# A nanobody against a Flavobacterium TonB C-terminal domain protein

The starting design is a 118-residue nanobody that sits across the helices and strands of a TonB C-terminal domain-containing protein from Flavobacterium.

Target: MKLIKSNLLLLIAFFSVVSCQYFEKKEPNKEDLLKKELSKINWNTVDEYPSITECESITDKELKKECFFQVLTKNIYEKIATDTVRKLLPRLDSLKIRIIIHPDSKVDFSTILPSSALDPEYTDSILRSKLINFPTIEPAIKRGMKVKSEFFIPIKIK

Starting binder: QVQLQESGGGLVQPGGSLRLSCAASGSTFRFNAMGWYRQVPGKERELVATIYPFGFTIFADSARGRFTISRGNAKNTVYLQMNNLKPEDTAVYYCWSLSMFSGGEETWGQGTQVTVSS

The two are predicted to dock like this:
Amino acid sequence: MKLIKSNLLLLIAFFSVVSCQYFEKKEPNKEDLLKKELSKINWNTVDEYPSITECESITDKELKKECFFQVLTKNIYEKIATDTVRKLLPRLDSLKIRIIIHPDSKVDFSTILPSSALDPEYTDSILRSKLINFPTIEPAIKRGMKVKSEFFIPIKIK
Amino acid sequence: QVQLQESGGGLVQPGGSLRLSCAASGSTFRFNAMGWYRQVPGKERELVATIYPFGFTIFADSARGRFTISRGNAKNTVYLQMNNLKPEDTAVYYCWSLSMFSGGEETWGQGTQVTVSS
Repeated sequence: MKLIKSNLLLLIAFFSVVSCQYFEKKEPNKEDLLKKELSKINWNTVDEYPSITECESITDKELKKECFFQVLTKNIYEKIATDTVRKLLPRLDSLKIRIIIHPDSKVDFSTILPSSALDPEYTDSILRSKLINFPTIEPAIKRGMKVKSEFFIPIKIK
Repeated sequence: QVQLQESGGGLVQPGGSLRLSCAASGSTFRFNAMGWYRQVPGKERELVATIYPFGFTIFADSARGRFTISRGNAKNTVYLQMNNLKPEDTAVYYCWSLSMFSGGEETWGQGTQVTVSS
């Protein structure tokens, strides 16, 4: 009788655990899906965002961050949203520019193109060629250390 | 996907003002490039103004100095303040958005009519 009761208690506990695992599966709501999408944006908890010279005199952390993104976006826009690019890439309306800022201040650009892009390798090559003389960017700082950053910048070409 | 709803269009006399609003759905609004284009029938849409995340702005030459663009994050709304309106500003005004979360795909509103005539 004790052995049967002990095995039954183990079976009930096992089924309860398995049932909880099965019933904890629920469809993600919009807020959960949005949190997943937001995690793809580099909103990390760095102590200092990357810095461009134009923004170095700003002491307020939030204003300096806003200045960085404003100046970054402006510099990318001015180099790629040009009449020359519109003539070379007449069907490209908009894209995202992926920028990686390394701890040693090296900067890598790549393009994220809409699914309708006709010649993605040629398009990427053209746009990256316009970004080769980019202003110097100081890397982000976390706990006193330079860290890698990654950003996605939407750009309207036309 | 962001959904866009324009409002604030209408009939106004030359020299008048209008404020266009574009309400955007979704909590990612502050990360969207937003803007206004306009279209006269039979012509292509043309830029009026864009505002990028964190406040970088672009204006068409025809709008510079007369129009301002702003972003109200609490209401997920972008505004176009149009001052000193001229008959040539008559068009359908479309709100536009480019989300960081899409693969570079744009979203457009349905448009709001602005008519400038005496």

Numbering is sequential along each chain, with no antibody scheme. The binder's aromatic CDR2 lies along the target helix bearing Phe69, Thr73 and Tyr77. CDR1 reaches target Trp43, CDR3 meets the strands at target Lys96 and Lys156, and all three loops converge on target Pro154.

Every structure and binding verdict here is computed, not measured. Each candidate makes swaps in the running best binder.

## The outer loops

Binder Phe31 rests against target Leu38 and Trp43, and the backbone of binder Ser102 hydrogen-bonds to target Lys96. Does F31L+S102E weaken or strengthen the modelled association?

Prediction: It strengthens it, and both swaps carry forward. Binder Leu31 keeps target Trp43, and binder Glu102 meets target Phe152. Target Lys96 now bonds to the backbone of binder Phe101 and Gly103 instead of Met100 and Ser102. CDR3 may sit better, though neither swap can be credited alone.

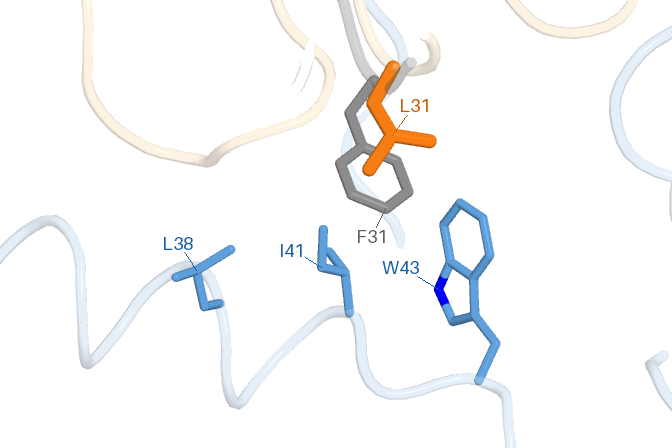
F31L near target Leu38, Ile41 and Trp43, with the old side chain gray, the new one orange and the target's residues blue. Here and below, any dashes link polar atoms that lie close in one sampled model; the text goes by what most predictions agree on, which may be fewer bonds.

Binder Gly55 grazes target Gln70, and binder Ser99 grazes target Lys96 and Pro154. Would G55D+S99G be preferred over the running best?

Prediction: No, the running best binds far better. The candidate has no reliable pose. Removing one glycine and adding another may upset the loops' shapes.

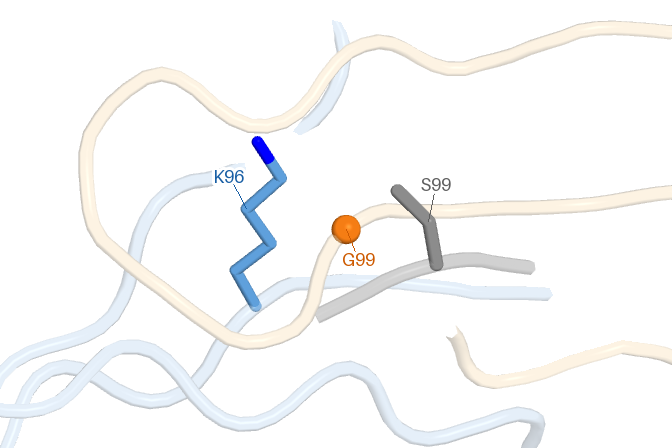
S99G beside target Lys96.

## Around target Pro154 and Tyr77

Binder Ala33 and Leu98 both touch target Pro154, and the leucine also reaches target Lys96. Does A33M+L98V outperform the running best?

Prediction: No, it underperforms badly. Both new residues touch the proline, but the valine misses the lysine, the pose shifts, and binder Tyr37 loses target Lys158. Redistributing bulk here probably tilts the binder.

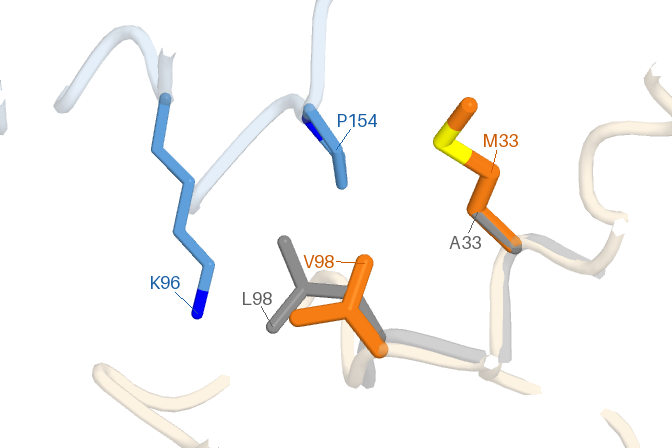
A33M+L98V with target Lys96 and Pro154, the binders superimposed.

Binder Leu31 contacts target Trp43, and binder Ile58 contacts target Tyr77. Does L31F+I58M weaken or strengthen the computed association?

Prediction: It weakens it greatly. In a shifted pose, binder Phe31 meets target Lys65, binder Met58 extends to target Ile155 and Lys156, and binder Tyr37 loses target Lys156 and Lys158. The new contacts apparently cannot replace the old.

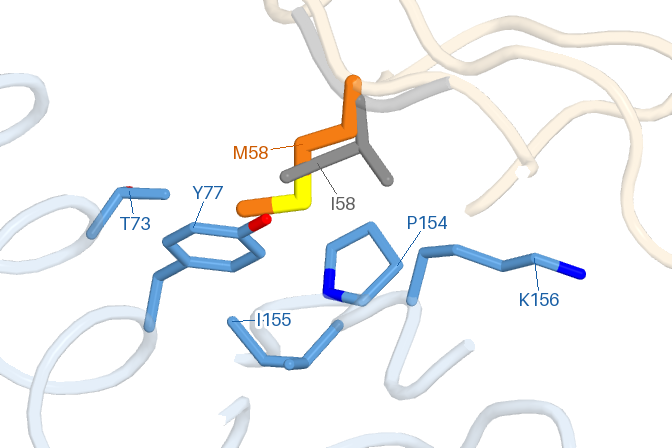
I58M with target Tyr77, Ile155 and Lys156, the binders superimposed.

Binder Tyr52 spans target Thr73, Tyr77, Pro154 and Ile155 and hydrogen-bonds to the target backbone at Lys156. Binder Met100 touches target Trp43, Phe69 and Pro154. Would Y52W+M100I be preferred for engaging the target?

Prediction: No, the running best binds much better. No dependable pose emerges. A larger ring without the hydroxyl and a stiffer, branched chain may both fit poorly between helix and strand.

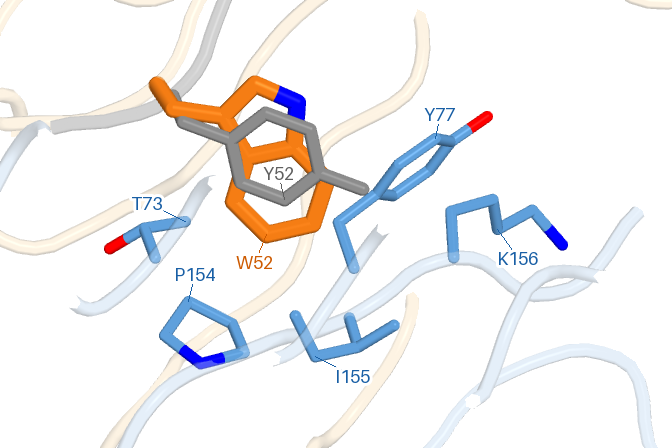
Y52W overlaid on the earlier pose, with target Thr73, Tyr77, Pro154 and Lys156.

Binder Ala33 sits on target Pro154, while binder Ser99 only brushes that proline and target Lys96. Does A33T+S99R outperform the running best?

Prediction: No, it falls far short. The binder docks differently, its Thr33 just skimming target Pro154 and its Arg99 target Phe152. Both sites may lack room for larger side chains.

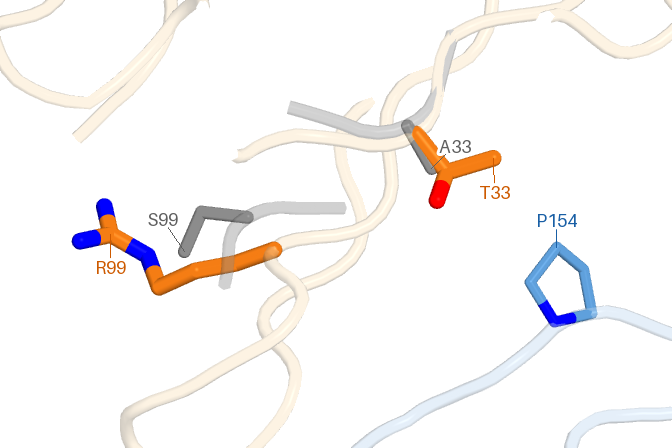
A33T+S99R with target Pro154, the binders superimposed.

## CDR2 and the helix face

Binder Phe56 covers target Thr73, Lys74 and Tyr77, sharing that tyrosine with binder Ile58. Does F56G+I58L weaken or strengthen the modelled association?

Prediction: It weakens it sharply, and the pose is uncertain. Glycine has no side chain to cover the helix, a likely contributor.

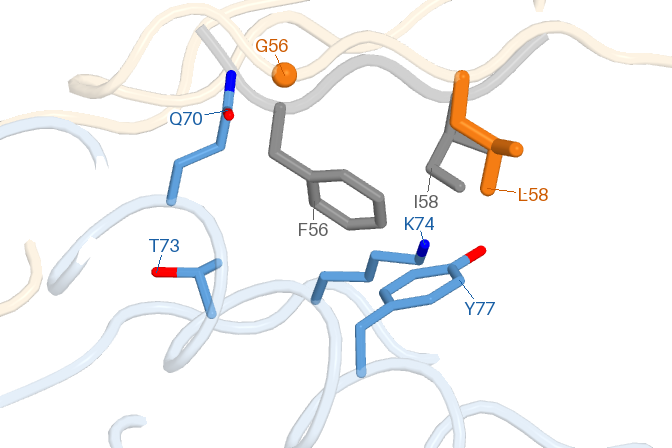
F56G+I58L overlaid on the earlier pose, with target Thr73, Lys74 and Tyr77.

Binder Thr28 makes no consistent contact, while binder Ile58 leans on target Tyr77. Would T28V+I58L be preferred over the running best?

Prediction: No, the running best binds far better. The pose changes, yet binder Leu58 still touches target Tyr77 and binder Val28 finds no steady partner. These contacts do not explain the loss.

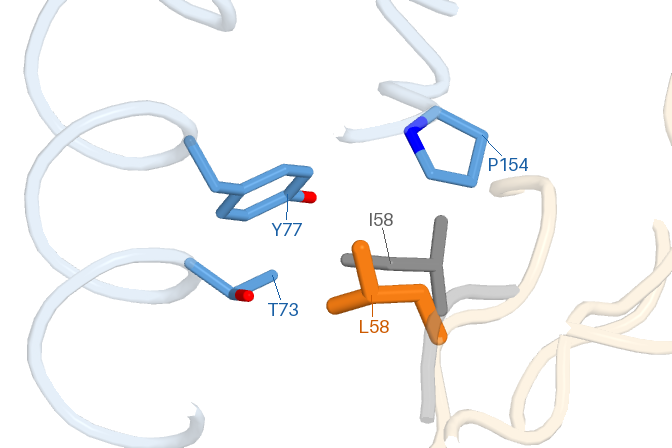
I58L with target Thr73, Tyr77 and Pro154, the binders superimposed.

Binder Phe56 lies over target Thr73, Lys74 and Tyr77, and binder Ser99 skims target Lys96 and Pro154. Does F56I+S99T outperform the running best?

Prediction: No, it does much worse. In a different pose, binder Ile56 touches target Gln70 and Thr73, and binder Thr99 grazes target Phe152. A branched hydrophobic chain may be a poor substitute for a flat ring.

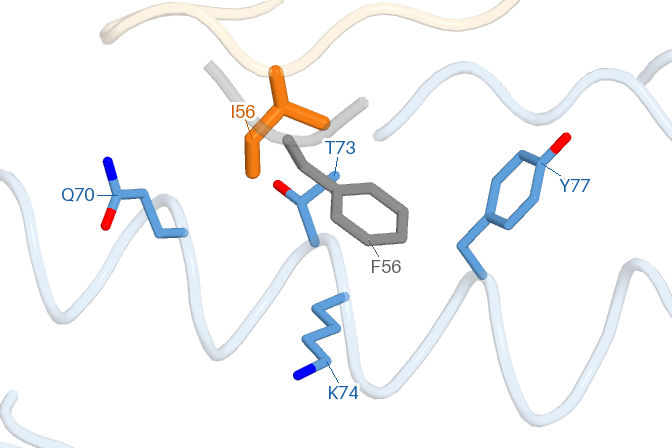
F56I with target Gln70, Thr73, Lys74 and Tyr77.

## Where helix meets strand

Binder Tyr52 bridges the helix and the strand carrying target Pro154, while binder Leu98 contacts target Lys96 and Pro154. Does Y52N+L98F weaken or strengthen the computed association?

Prediction: It weakens it severely, leaving no trustworthy pose. Asparagine is probably too short to bridge the gap, and phenylalanine may crowd the strands.

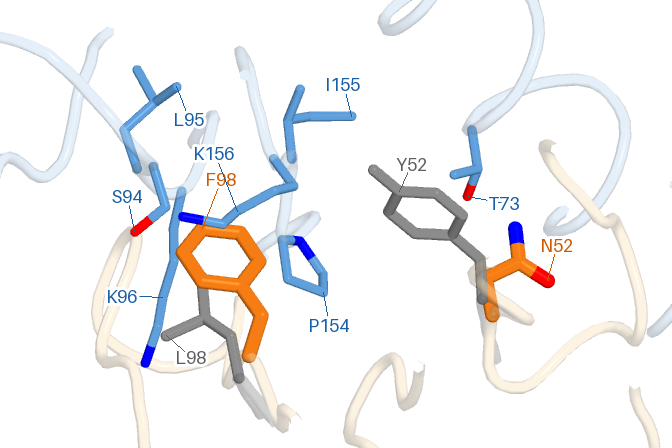
Y52N+L98F overlaid on the earlier pose, with target Thr73, Lys96, Pro154 and Lys156.

Binder Ala33 touches target Pro154, and binder Ile58 touches target Tyr77. Would A33Y+I58R be preferred for engaging the target?

Prediction: No, the running best is far ahead. The binder docks another way. Its Tyr33 hydrogen-bonds to the backbone of target Pro154, but its Arg58 lies near target Arg86. Added bulk and charge repulsion may both count against it.

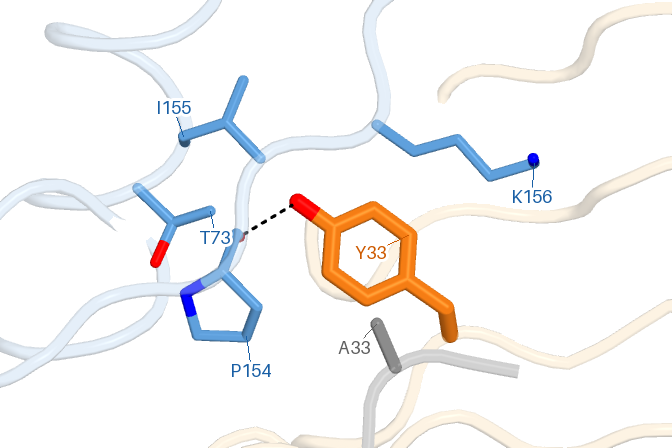
A33Y with target Pro154, Ile155 and Lys156.

Binder Phe56 covers target Thr73, Lys74 and Tyr77, and binder Leu98 covers target Lys96 and Pro154. Does F56D+L98G outperform the running best?

Prediction: No, it underperforms by a wide margin and cannot be placed reliably. The likely cause is the loss of nonpolar surface against both helix and strands.

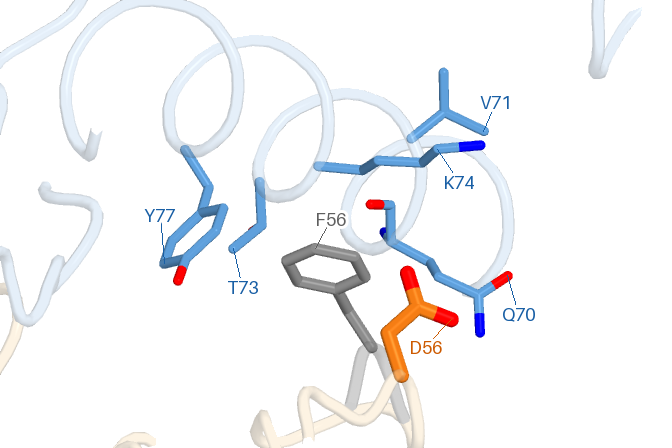
F56D overlaid on the earlier pose, with target Thr73, Lys74 and Tyr77.

Binder Phe54 nestles against target Trp43, Glu66 and Phe69, and binder Phe101 touches target Glu37. Their backbones bond to target Gln70 and Lys96, respectively. Does F54W+F101N weaken or strengthen the modelled association?

Prediction: It weakens it. The pose shifts and both backbone bonds disappear. Binder Trp54 meets target Phe69, Gln70 and Thr73, while target Trp43 trades binder Leu31 for Asn101. The larger ring may not fit the original niche.

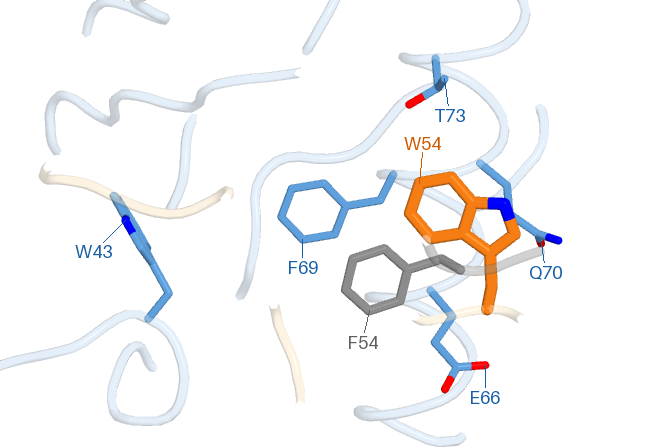
F54W with target Trp43, Glu66, Phe69, Gln70 and Thr73.

## CDR3 and the strands

Binder Leu98 contacts target Lys96 and Pro154, and binder Glu102 rests on target Phe152. Would L98V+E102S be preferred over the running best?

Prediction: No, the running best binds much better. Binder Val98 keeps only the proline, and binder Ser102 hardly reaches the phenylalanine. As the pose shifts, binder Leu31 leaves target Trp43. The shorter side chains may let CDR3 slip.

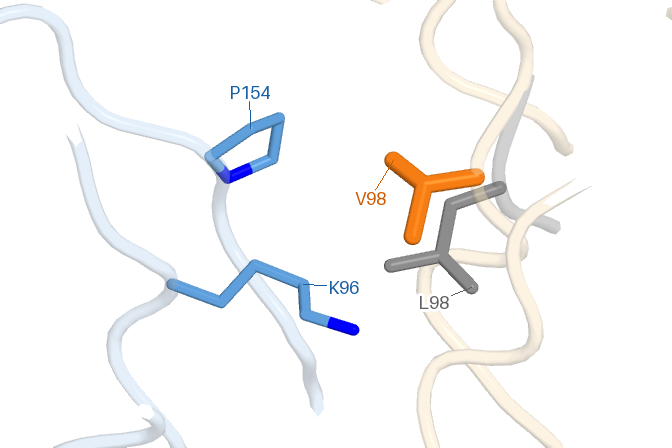
L98V with target Lys96 and Pro154, the binders superimposed.

Binder Glu102 touches target Phe152. Binder Glu106, though near the negatively charged target Asp93, hydrogen-bonds to target Ser94 and forms a salt bridge with target Lys156. Does E102L+E106D outperform the running best?

Prediction: No, it does far worse, with no settled pose. Aspartate keeps the charge but may lack the reach for those bonds, and the leucine could also contribute.

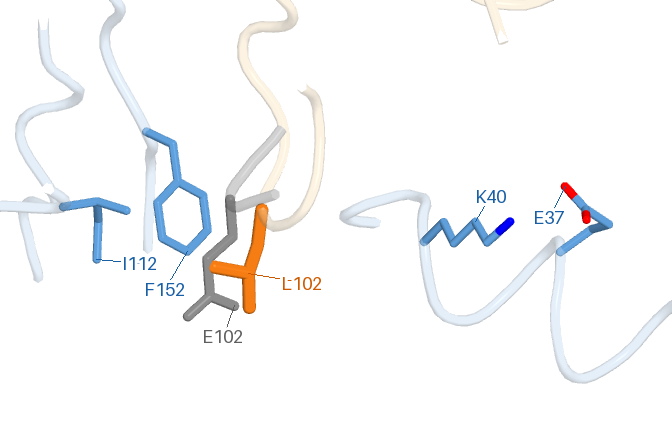
E102L with target Glu37, Lys40, Ile112 and Phe152.

Binder Ile58 leans on target Tyr77, and the backbone of binder Gly103 bonds to target Lys96. Does I58T+G103D weaken or strengthen the computed association?

Prediction: It strengthens it, and both swaps carry forward. Binder Thr58 keeps target Tyr77, while binder Asp103 only brushes target Lys96, so no salt bridge is evident there. Binder Leu47 gains target Lys156 and Lys158, and binder Glu106 is no longer close to target Asp93. The benefit may therefore be indirect, and neither swap is tested alone.

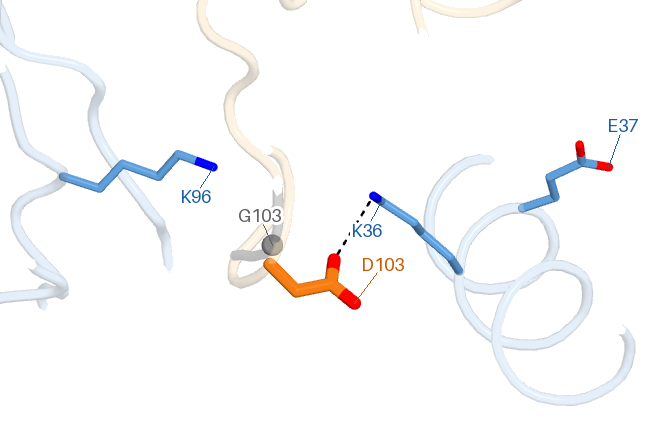
G103D with target Lys36, Glu37 and Lys96.

Binder Thr50 grazes target Lys156, and binder Leu98 sits against target Lys96 and Pro154. Would T50K+L98Y be preferred for engaging the target?

Prediction: No, the running best binds far better. The candidate's placement is unreliable. The new lysine may repel target Lys156, and tyrosine may be too bulky for the leucine's site.

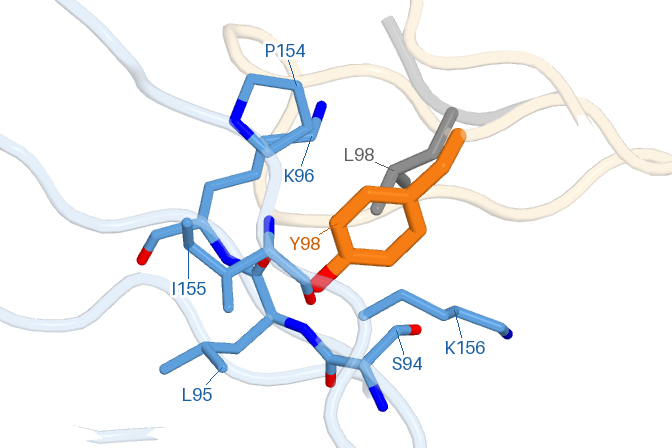
L98Y overlaid on the earlier pose, with target Lys96, Pro154 and Lys156.

## The whole interface

The overall best design carries F31L+I58T+S102E+G103D and is predicted to bind far better than the start, with a confidently modelled interface.

Final binder: QVQLQESGGGLVQPGGSLRLSCAASGSTFRLNAMGWYRQVPGKERELVATIYPFGFTTFADSARGRFTISRGNAKNTVYLQMNNLKPEDTAVYYCWSLSMFEDGEETWGQGTQVTVSS

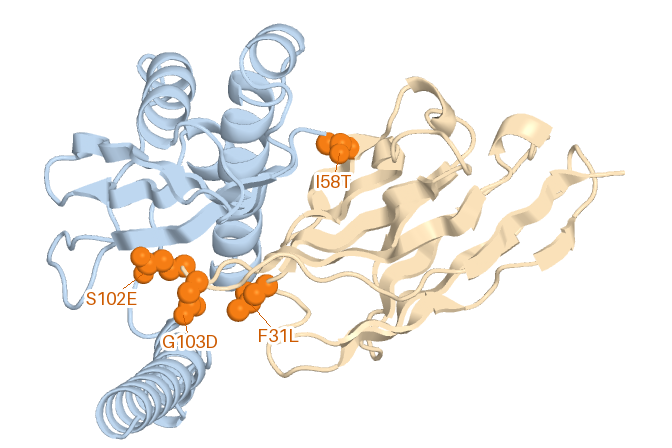
The final complex, with the target pale blue, the binder pale orange and side chains that differ from the start as orange spheres.

Because the swaps come in pairs, preferences at single positions are inferences. Along the target's helix, the predictions favor the binder's aromatic Tyr52, Phe54 and Phe56, beside a beta-branched threonine or isoleucine at 58. Around target Pro154 they favor a close fit from the binder's small Ala33 and Ser99 and nonpolar Leu98 and Met100. Nearby, binder Leu31 covers target Trp43 and binder Glu102 covers target Phe152.

The favored polar contacts center on the target's lysines. The CDR3 backbone bonds to target Lys96, binder Glu106 pairs with target Lys156, and binder Tyr37 bonds to that lysine and the backbone of target Lys158. Binder Arg45 adds a salt bridge to target Asp93.

The predictions argue against removing or enlarging the CDR2 rings, resizing binder positions 33, 98 or 99, shortening binder Glu106, and placing positive charge at binder positions 50 or 58.